Side-chain swaps in a nanobody directed at a bacterial YgiT-type zinc finger protein

The binder, a nanobody, covered a surface of the YgiT-type zinc finger protein made of cysteine-bearing loops, adjoining strands and a helix. All structures and binding effects described here, however plausible, were computed rather than measured.

Target sequence: MTCFECGGEIIRKTTSFIMYDTDHKPVLFEDVEAGECTQCGEKYLDGHTVEKIEKILEGGASGSTREIKVPVISLAA

Starting nanobody: QVQLVESGGGLVQAGGSLRLACIASGRTENLRTMAWFRQAPGKEREFVAAITLRRGRTYYGESVKGRFTISRDNAKNTVYLQMNRLKPEDTAVYFCAAYSFGGDPYDDDYSGLFWGQGTQVTVSS

A model of the two together, with the target as the first chain:
């Protein structure tokens, strides 16, 4: 299995990643079974899982979610 | 939601050139790949070209390799298809596609692909 982005090896693992919703806000997905490139980190999901994730991002998270706080640090002068 | 709008189609004589553009808008932060597919009347949709959005790696269908070039303008969220030495068999509706994860660029059966409405390219002999 070879990554189409960089040519690295893809391994199957449980992983996490951030995607952005329709308001351009980050959503963290955890416990996702996916292929992941060991060189560049590109994720390879089956089509059913991609479809599920895209529907969640379009419709917003349900009441079973938890939230984390992320500090915002500006480097502007 | 991601919206894809194609342009640049039209009528051209064999041996001529066209440049297609696809502009992505909306929730574009998640996109990883953009591609062109085409469908001629009575035929199945055929992969034409793809470009990966981080490293710019390109992939081509055998029937267009050496004649078509895919490229991208990151600042405009736009992907181009330069089509040279056009043949009558290139006549088709050309569709822009985009998707959010890694995947085989030659395969159009990924669920979660975003599609444009298509632009007609007609090559007369």
């Amino acid at each position: 299995m070879t990554c189409f982005e960089c040519g690295g090896e893809i391994i199957r693992k449980t992983t996490s990643f951030i995607m952005y919703d329709t308001d351009h806000k980050p959503v963290l997905f955890e416990d996702v079974e996916a292929g992941e490139c060991t060189q560049c980190g590109e994720k390879y999901l089956d089509g059913h899982t991609v479809e599920k994730i895209e529907k969640i991002l379009e419709g917003g998270a349900s009441g079973s979610t938890r939230e984390i706080k992320v500090p915002v640090i500006s480097l502007a002068a | 939601q991601v919206q894809l709008v194609e342009s640049g189609g039209g009528l051209v004589q064999a041996g001529g050139s066209l440049r297609l553009a696809c502009i992505a808008s909306g929730r574009t932060e998640n996109l990883r790949t953009m591609a062109w597919f085409r469908q001629a009347p009575g035929k199945e949709r055929e992969f034409v070209a793809a470009i990966t959005l981080r490293r710019g790696r390109t992939y081509y269908g055998e029937s267009v390799k050496g004649r078509f070039t895919i490229s991208r303008d990151n600042a405009k969220n736009t992907v181009y298809l330069q089509m040279n030495r056009l043949k009558p068999e290139d006549t088709a509706v050309y569709f822009c596609a985009a998707y959010s994860f890694g995947g085989d660029p030659y395969d159009d059966d990924y669920s979660g692909l975003f599609w444009g409405q298509g632009t007609q390219v007609t090559v007369s002999s």

Residues were numbered sequentially along each chain, not by an antibody scheme. Each variant was compared with the parent, meaning the best design up to that point.

Variant 1. With the starting design as the baseline, phenylalanine in place of Arg55 (CDR2) and proline in place of Ser100 (CDR3) raised predicted affinity. Phe55 kept the backbone hydrogen bond to target Glu5 and still lay against Glu5 and Cys6, so this site seemed not to need a charge. Pro100 traded a hydrogen bond to target Glu54 for nonpolar contact with Val50 and may have stiffened the loop. Neither swap could be credited alone. Both were carried forward in the new parent.

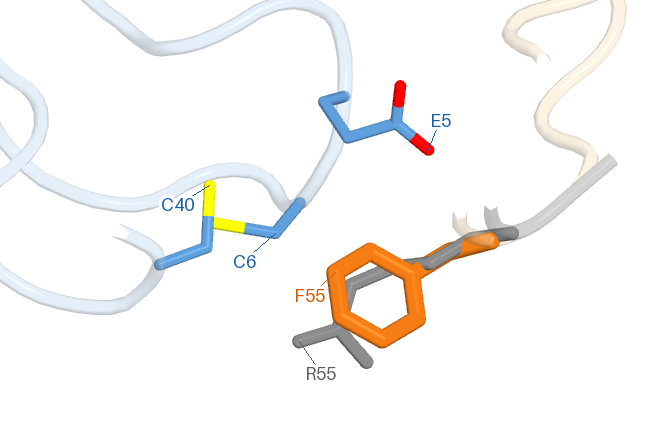
Phenylalanine in place of Arg55 near target Glu5, Cys6 and Cys40, with the old side chain gray, the new one orange and target residues blue. In every panel, a dashed line is a polar contact in that particular model; the text goes by what most predictions agree on, which may be fewer bonds.

Variant 2. Proline in place of Gly102 and tryptophan in place of Tyr110, both in CDR3, amounted to a predicted setback. Pro102 met target Glu5, Glu42 and Tyr44 but lost glycine's main-chain hydrogen bond to Lys43. Tyr110 had only grazed the target, and Trp110 found no lasting contact. Either swap could have been responsible.

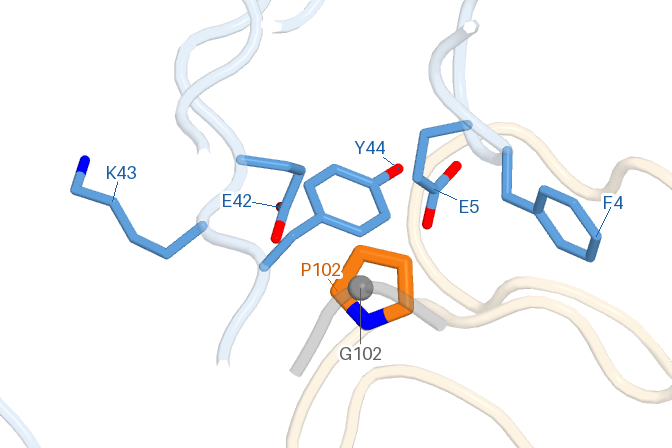
Proline in place of Gly102, with target Glu5, Glu42, Lys43 and Tyr44.

Variant 3. Serine in place of Thr52 and phenylalanine in place of Tyr59, both in CDR2, left the parent with a large advantage in modelled binding. Ser52 still hydrogen-bonded to target Glu5 but, a methyl group smaller, no longer nestled against it. Phe59 stayed against target Phe4, without the hydroxyl that had bonded to its backbone.

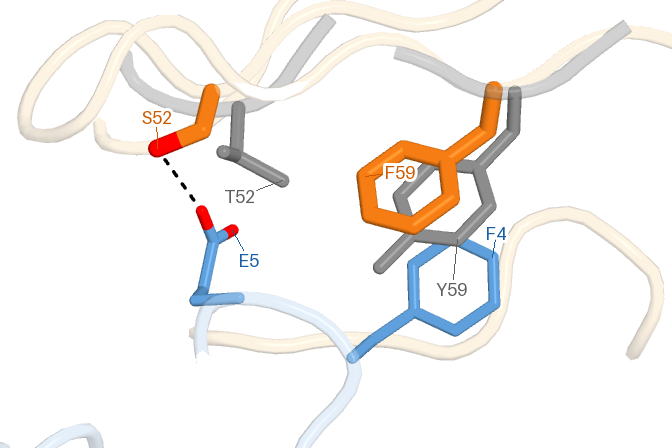
Serine in place of Thr52 and phenylalanine in place of Tyr59, with target Phe4 and Glu5.

Variant 4. Relative to the parent, arginine in place of Glu29 (CDR1) and leucine in place of Pro105 (CDR3) sharply lowered predicted affinity. Glu29 had touched target Tyr20 and hydrogen-bonded to His24; Arg29 bonded to Tyr20 and abandoned the histidine. Leu105 only brushed target Phe4, where the proline ring had fitted closely.

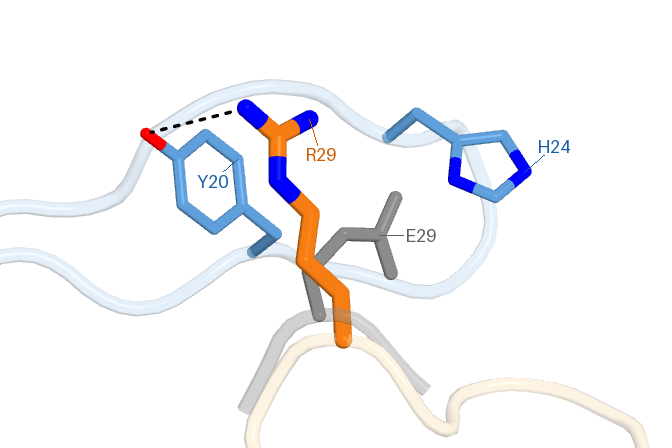
Arginine in place of Glu29, with target Tyr20 and His24.

Variant 5. Phenylalanine in place of Tyr59 with isoleucine in place of Phe114 (CDR3) was a large computed setback. Position 59 again lost its bond to the backbone of target Phe4, and Ile114 gave up the ring's contact with target Glu54. The resemblance to variant 3 suggested that the tyrosine hydroxyl mattered.

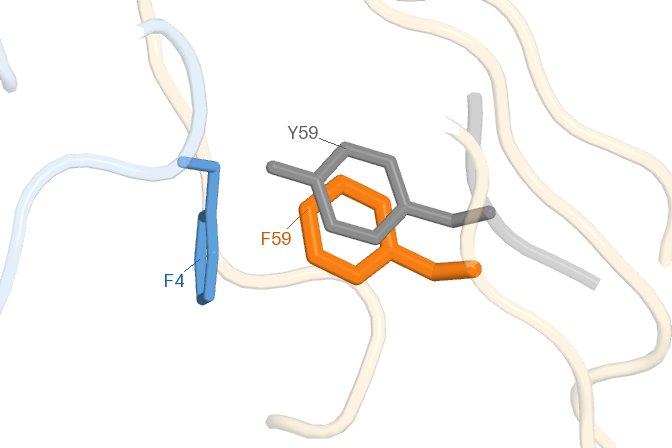
Phenylalanine in place of Tyr59, with target Phe4.

Variant 6. For tyrosine in place of Phe55 and valine in place of Tyr99 (CDR3), predicted binding strongly favored the parent. Tyr55 still touched target Glu5 but lost the backbone bond to it and the contact with Cys6. The shorter Val99 no longer reached target Val50. Binder Thr52 and Arg54 also lost their bonds to Glu5, suggesting that CDR2 had shifted.

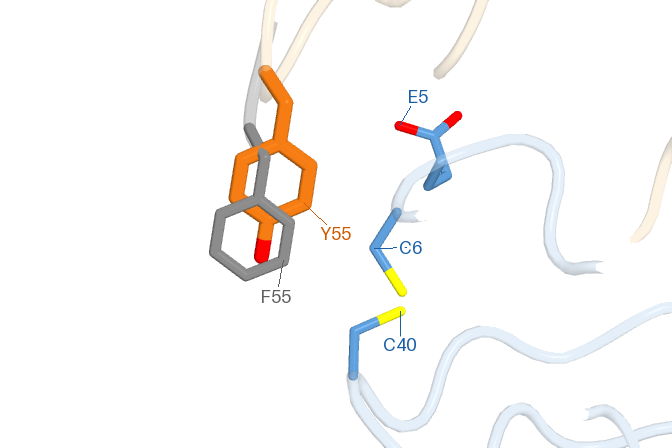
Tyrosine in place of Phe55, with target Glu5, Cys6 and Cys40.

Variant 7. Against the parent, serine in place of Arg32 (CDR1) and glutamate in place of Tyr99 greatly lowered expected affinity. The salt bridge from position 32 to target Glu42 became a simple hydrogen bond, and Glu99 lost touch with target Val50. Both swaps made the binder more negative, which probably suited this acidic surface poorly.

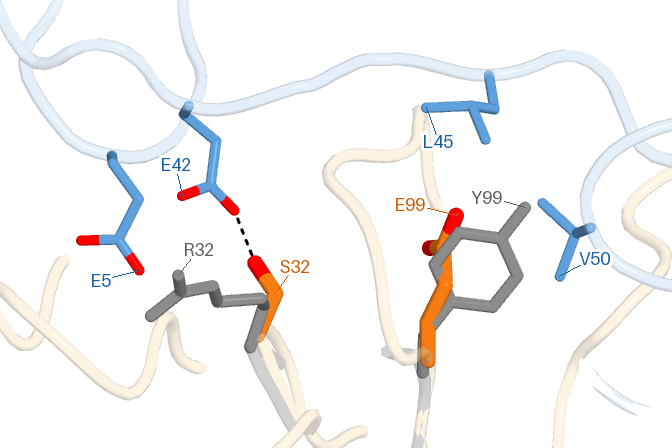
Serine in place of Arg32 and glutamate in place of Tyr99, with target Glu5, Glu42, Leu45 and Val50.

Variant 8. Serine in place of Thr52 with phenylalanine in place of Gly103 (CDR3) was a neutral change in the predictions, and neither was kept. Ser52 retained the bond to target Glu5, while Phe103, like glycine, only skimmed target Phe4 and Tyr44. Unless the swaps offset each other, serine was tolerated, pointing to Phe59 as the main cost in variant 3.

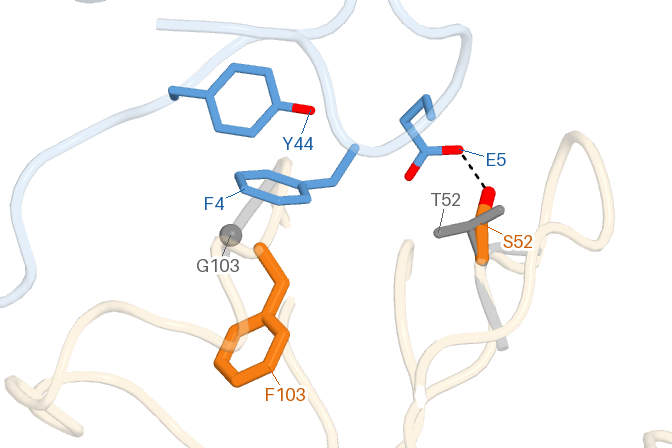
Serine in place of Thr52 and phenylalanine in place of Gly103, with target Phe4, Glu5 and Tyr44.

Variant 9. Lysine in place of Arg32 and isoleucine in place of Phe101 (CDR3) gave the parent a wide lead in computed binding. Lys32 preserved the salt bridge to target Glu42. Phe101 had rested in a hydrophobic patch of target Phe17, Met19, Leu45 and Val50, which the smaller, branched Ile101 largely vacated. That seemed the likelier cause.

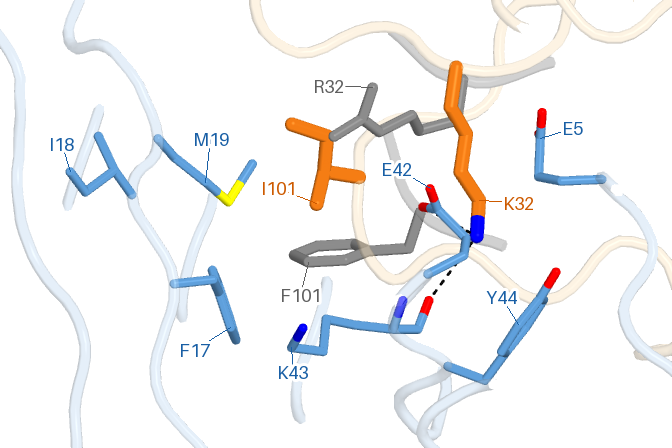
Isoleucine in place of Phe101 and lysine in place of Arg32, with target Phe17, Met19, Glu42 and Lys43.

Variant 10. With the parent as the baseline, leucine in place of Phe101 and glycine in place of Leu113 (CDR3) steeply lowered predicted affinity. Leu101 held target Phe17, Met19 and Leu45 but fell short of Val50, as though the patch needed a full ring. Gly113 lost leucine's contact with target Glu54, which may also have contributed.

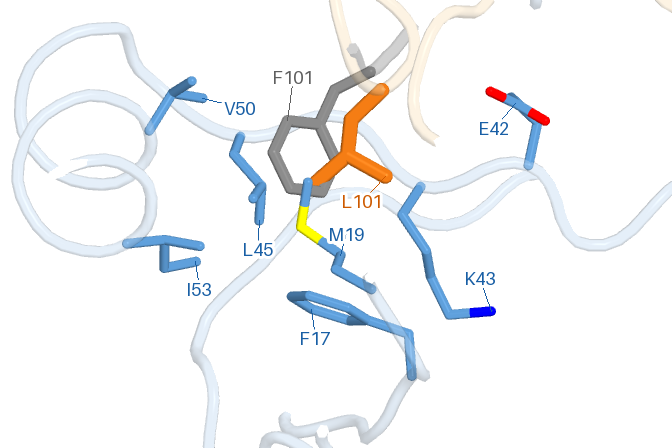
Leucine in place of Phe101, with target Phe17, Met19, Leu45 and Val50.

Variant 11. Histidine in place of Arg27 (CDR1) with valine in place of Arg57 (CDR2) was a modelled setback. His27, shorter and mostly uncharged, still touched target Thr22 but lost the salt bridges to Glu54 and Glu58. Val57 drew back from target Glu5 and Cys6, against which the long arginine had lain.

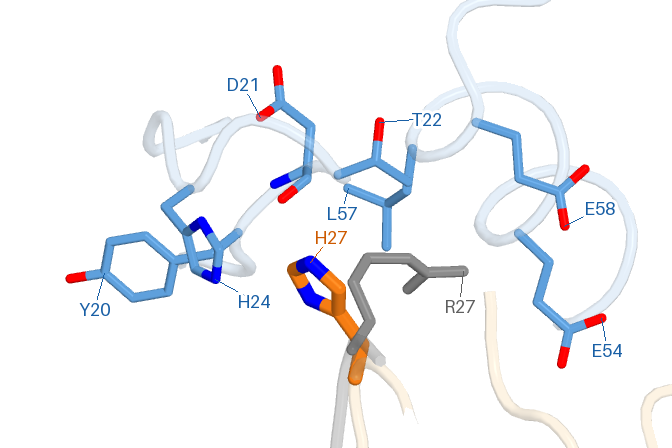
Histidine in place of Arg27, with target Asp21, Thr22, Glu54 and Glu58.

Variant 12. For tryptophan in place of Arg27 and leucine in place of Thr52, the predicted advantage lay heavily with the parent. The variant could not be placed reliably on the target, so its contacts were unknown. Chemically, tryptophan could not replace the salt bridges to target Glu54 and Glu58, nor leucine the hydrogen bond to Glu5.

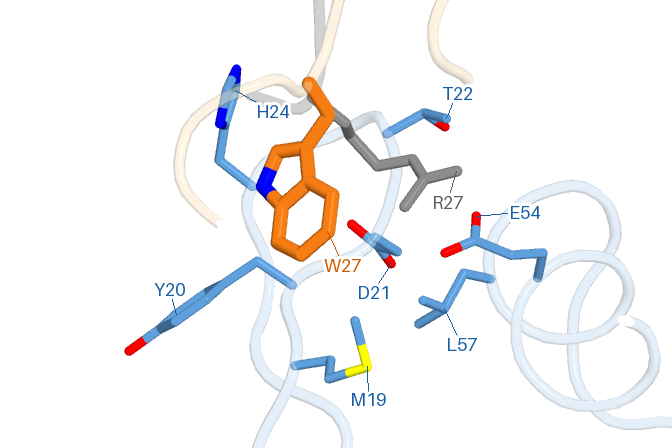
Tryptophan in place of Arg27, with target Asp21, Thr22, Glu54 and Leu57.

Variant 13. Compared with the parent, phenylalanine in place of Arg27 and asparagine in place of Thr52 greatly lowered computed affinity. The binding arrangement was again uncertain. Loss of the positive charge at binder position 27, shared with variants 11 and 12, was a plausible cause, though never tested alone.

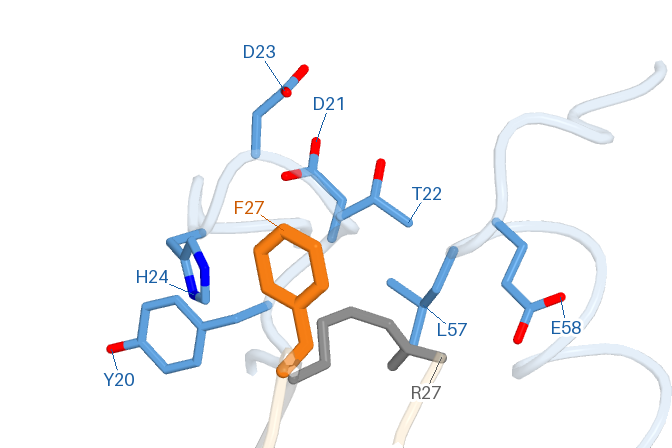
Phenylalanine in place of Arg27, laid onto the parent's pose, with target Asp21, Thr22, Leu57 and Glu58.

Variant 14. Tryptophan in place of Tyr59 with glutamate in place of Asp104 (CDR3) was a major predicted setback. Both new side chains touched target Phe4, as the old ones had, but Trp59 made no bond to its backbone. Binder Arg54 also lost its hold on target Glu5 and Cys40. An aromatic ring alone again appeared insufficient at position 59.

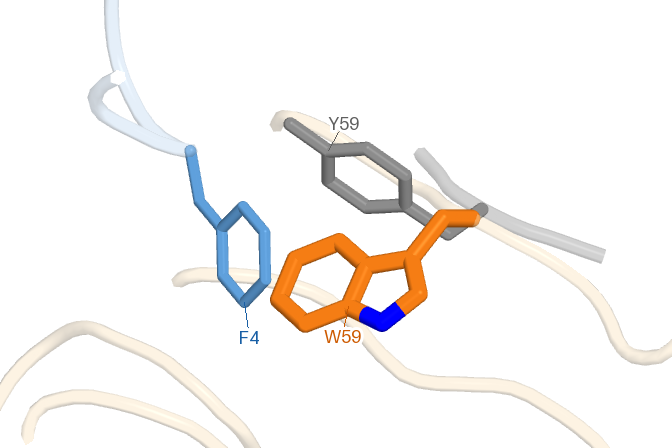
Tryptophan in place of Tyr59, with target Phe4.

Variant 15. Histidine in place of Gly102 and isoleucine in place of Asp104 left the parent far ahead in expected binding. His102 exchanged the main-chain bond to target Lys43 for hydrogen bonds to Glu5 and Glu42. Ile104 slipped away from target Phe4, as did the neighboring Pro105, so the new bonds may have come at the expense of the loop's fit.

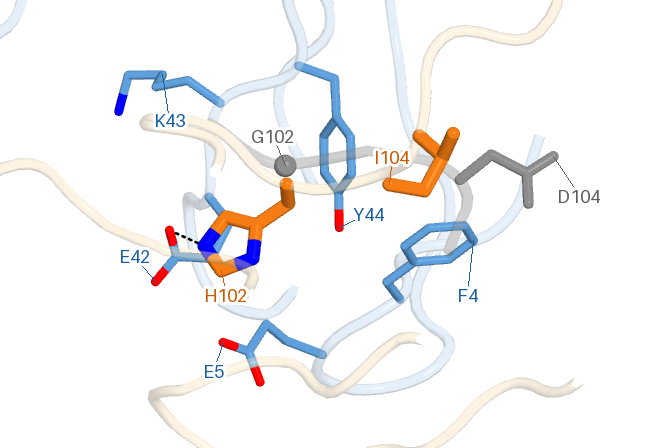
Histidine in place of Gly102 and isoleucine in place of Asp104, with target Phe4, Glu5, Glu42 and Lys43.

Variant 16. Serine in place of Gly56 (CDR2) and valine in place of Gly102 kept predicted affinity near the parent's baseline and were not retained. Position 56 stayed at the fringe of target Glu5. Val102 lost the bond to target Lys43 but settled against Phe4, Glu5, Glu42 and Tyr44. That bond therefore seemed replaceable, and its loss could not by itself explain variants 2 and 15.

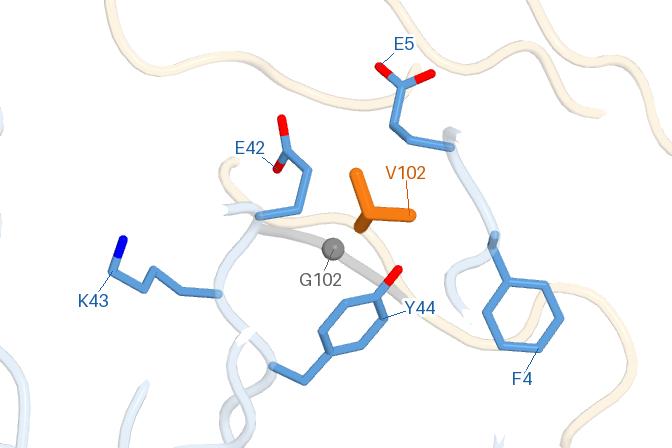
Valine in place of Gly102, with target Phe4, Glu5, Glu42, Lys43 and Tyr44.

Variant 17. Valine in place of Glu29 with asparagine in place of Thr52 was a large computed setback. Val29 lost target Tyr20 and His24 altogether. Asn52 bonded to target Glu5 without threonine's close fit, and binder Arg54 let go of Glu5 and Cys40. Similar changes at Glu5 had been tolerated in variant 8, which cast some suspicion on Val29.

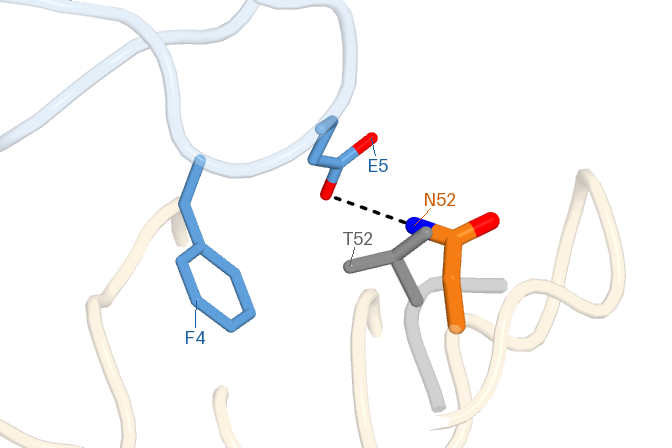
Asparagine in place of Thr52, with target Phe4 and Glu5.

Variant 18. For arginine in place of both Gly103 and Asp108 (CDR3), the advantage in predicted binding went to the variant, which became the parent. Direct contacts did not explain this: Arg103 only skimmed target Phe4 and Tyr44, and position 108 stayed clear of the target. Binder Tyr99 gained a bond to the backbone of target Leu45, but it had also done so in less successful variants. Added positive charge near an acidic target was a possible reason.

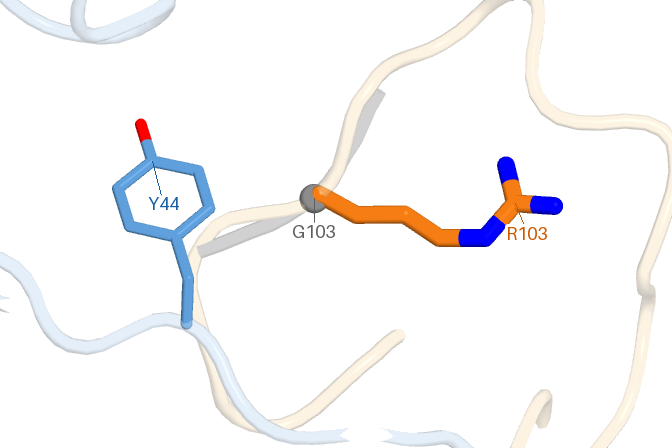
Arginine in place of Gly103, with target Tyr44.

Variant 18 was the best design overall, carrying Phe55, Pro100, Arg103 and Arg108. Its interface was modelled with confidence, and its predicted binding was far better than that of the starting design.

Final nanobody: QVQLVESGGGLVQAGGSLRLACIASGRTENLRTMAWFRQAPGKEREFVAAITLRFGRTYYGESVKGRFTISRDNAKNTVYLQMNRLKPEDTAVYFCAAYPFGRDPYDRDYSGLFWGQGTQVTVSS

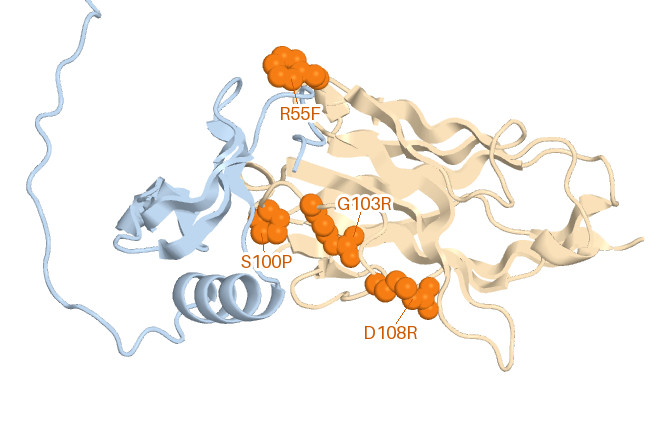
The final complex, with the target pale blue, the binder pale orange and the side chains that differ from the start as orange spheres.

Because swaps came in pairs, preferences at single positions remained inferences. The predictions favored an aromatic ring at binder position 101 for the target's Phe17, Met19, Leu45 and Val50, flanked by Tyr99 and Pro100. They favored positive side chains at 27, facing target Glu54 and Glu58, and at 32, facing Glu42, with glutamate at 29 for His24. The target's Phe4–Cys6 loop was best served by tyrosine at 59, a small hydroxyl-bearing residue at 52, Phe55, Arg57, Asp104 and Pro105. Leu113 and Phe114 supplied bulk against the target helix.

Binder positions 56, 102 and 103 tolerated some change, and extra positive charge at 103 and 108 was favored. The predictions argued against shrinking the hydrophobic side chains of CDR3, removing the hydroxyl at 59, or giving up positive charges that faced the target's glutamates.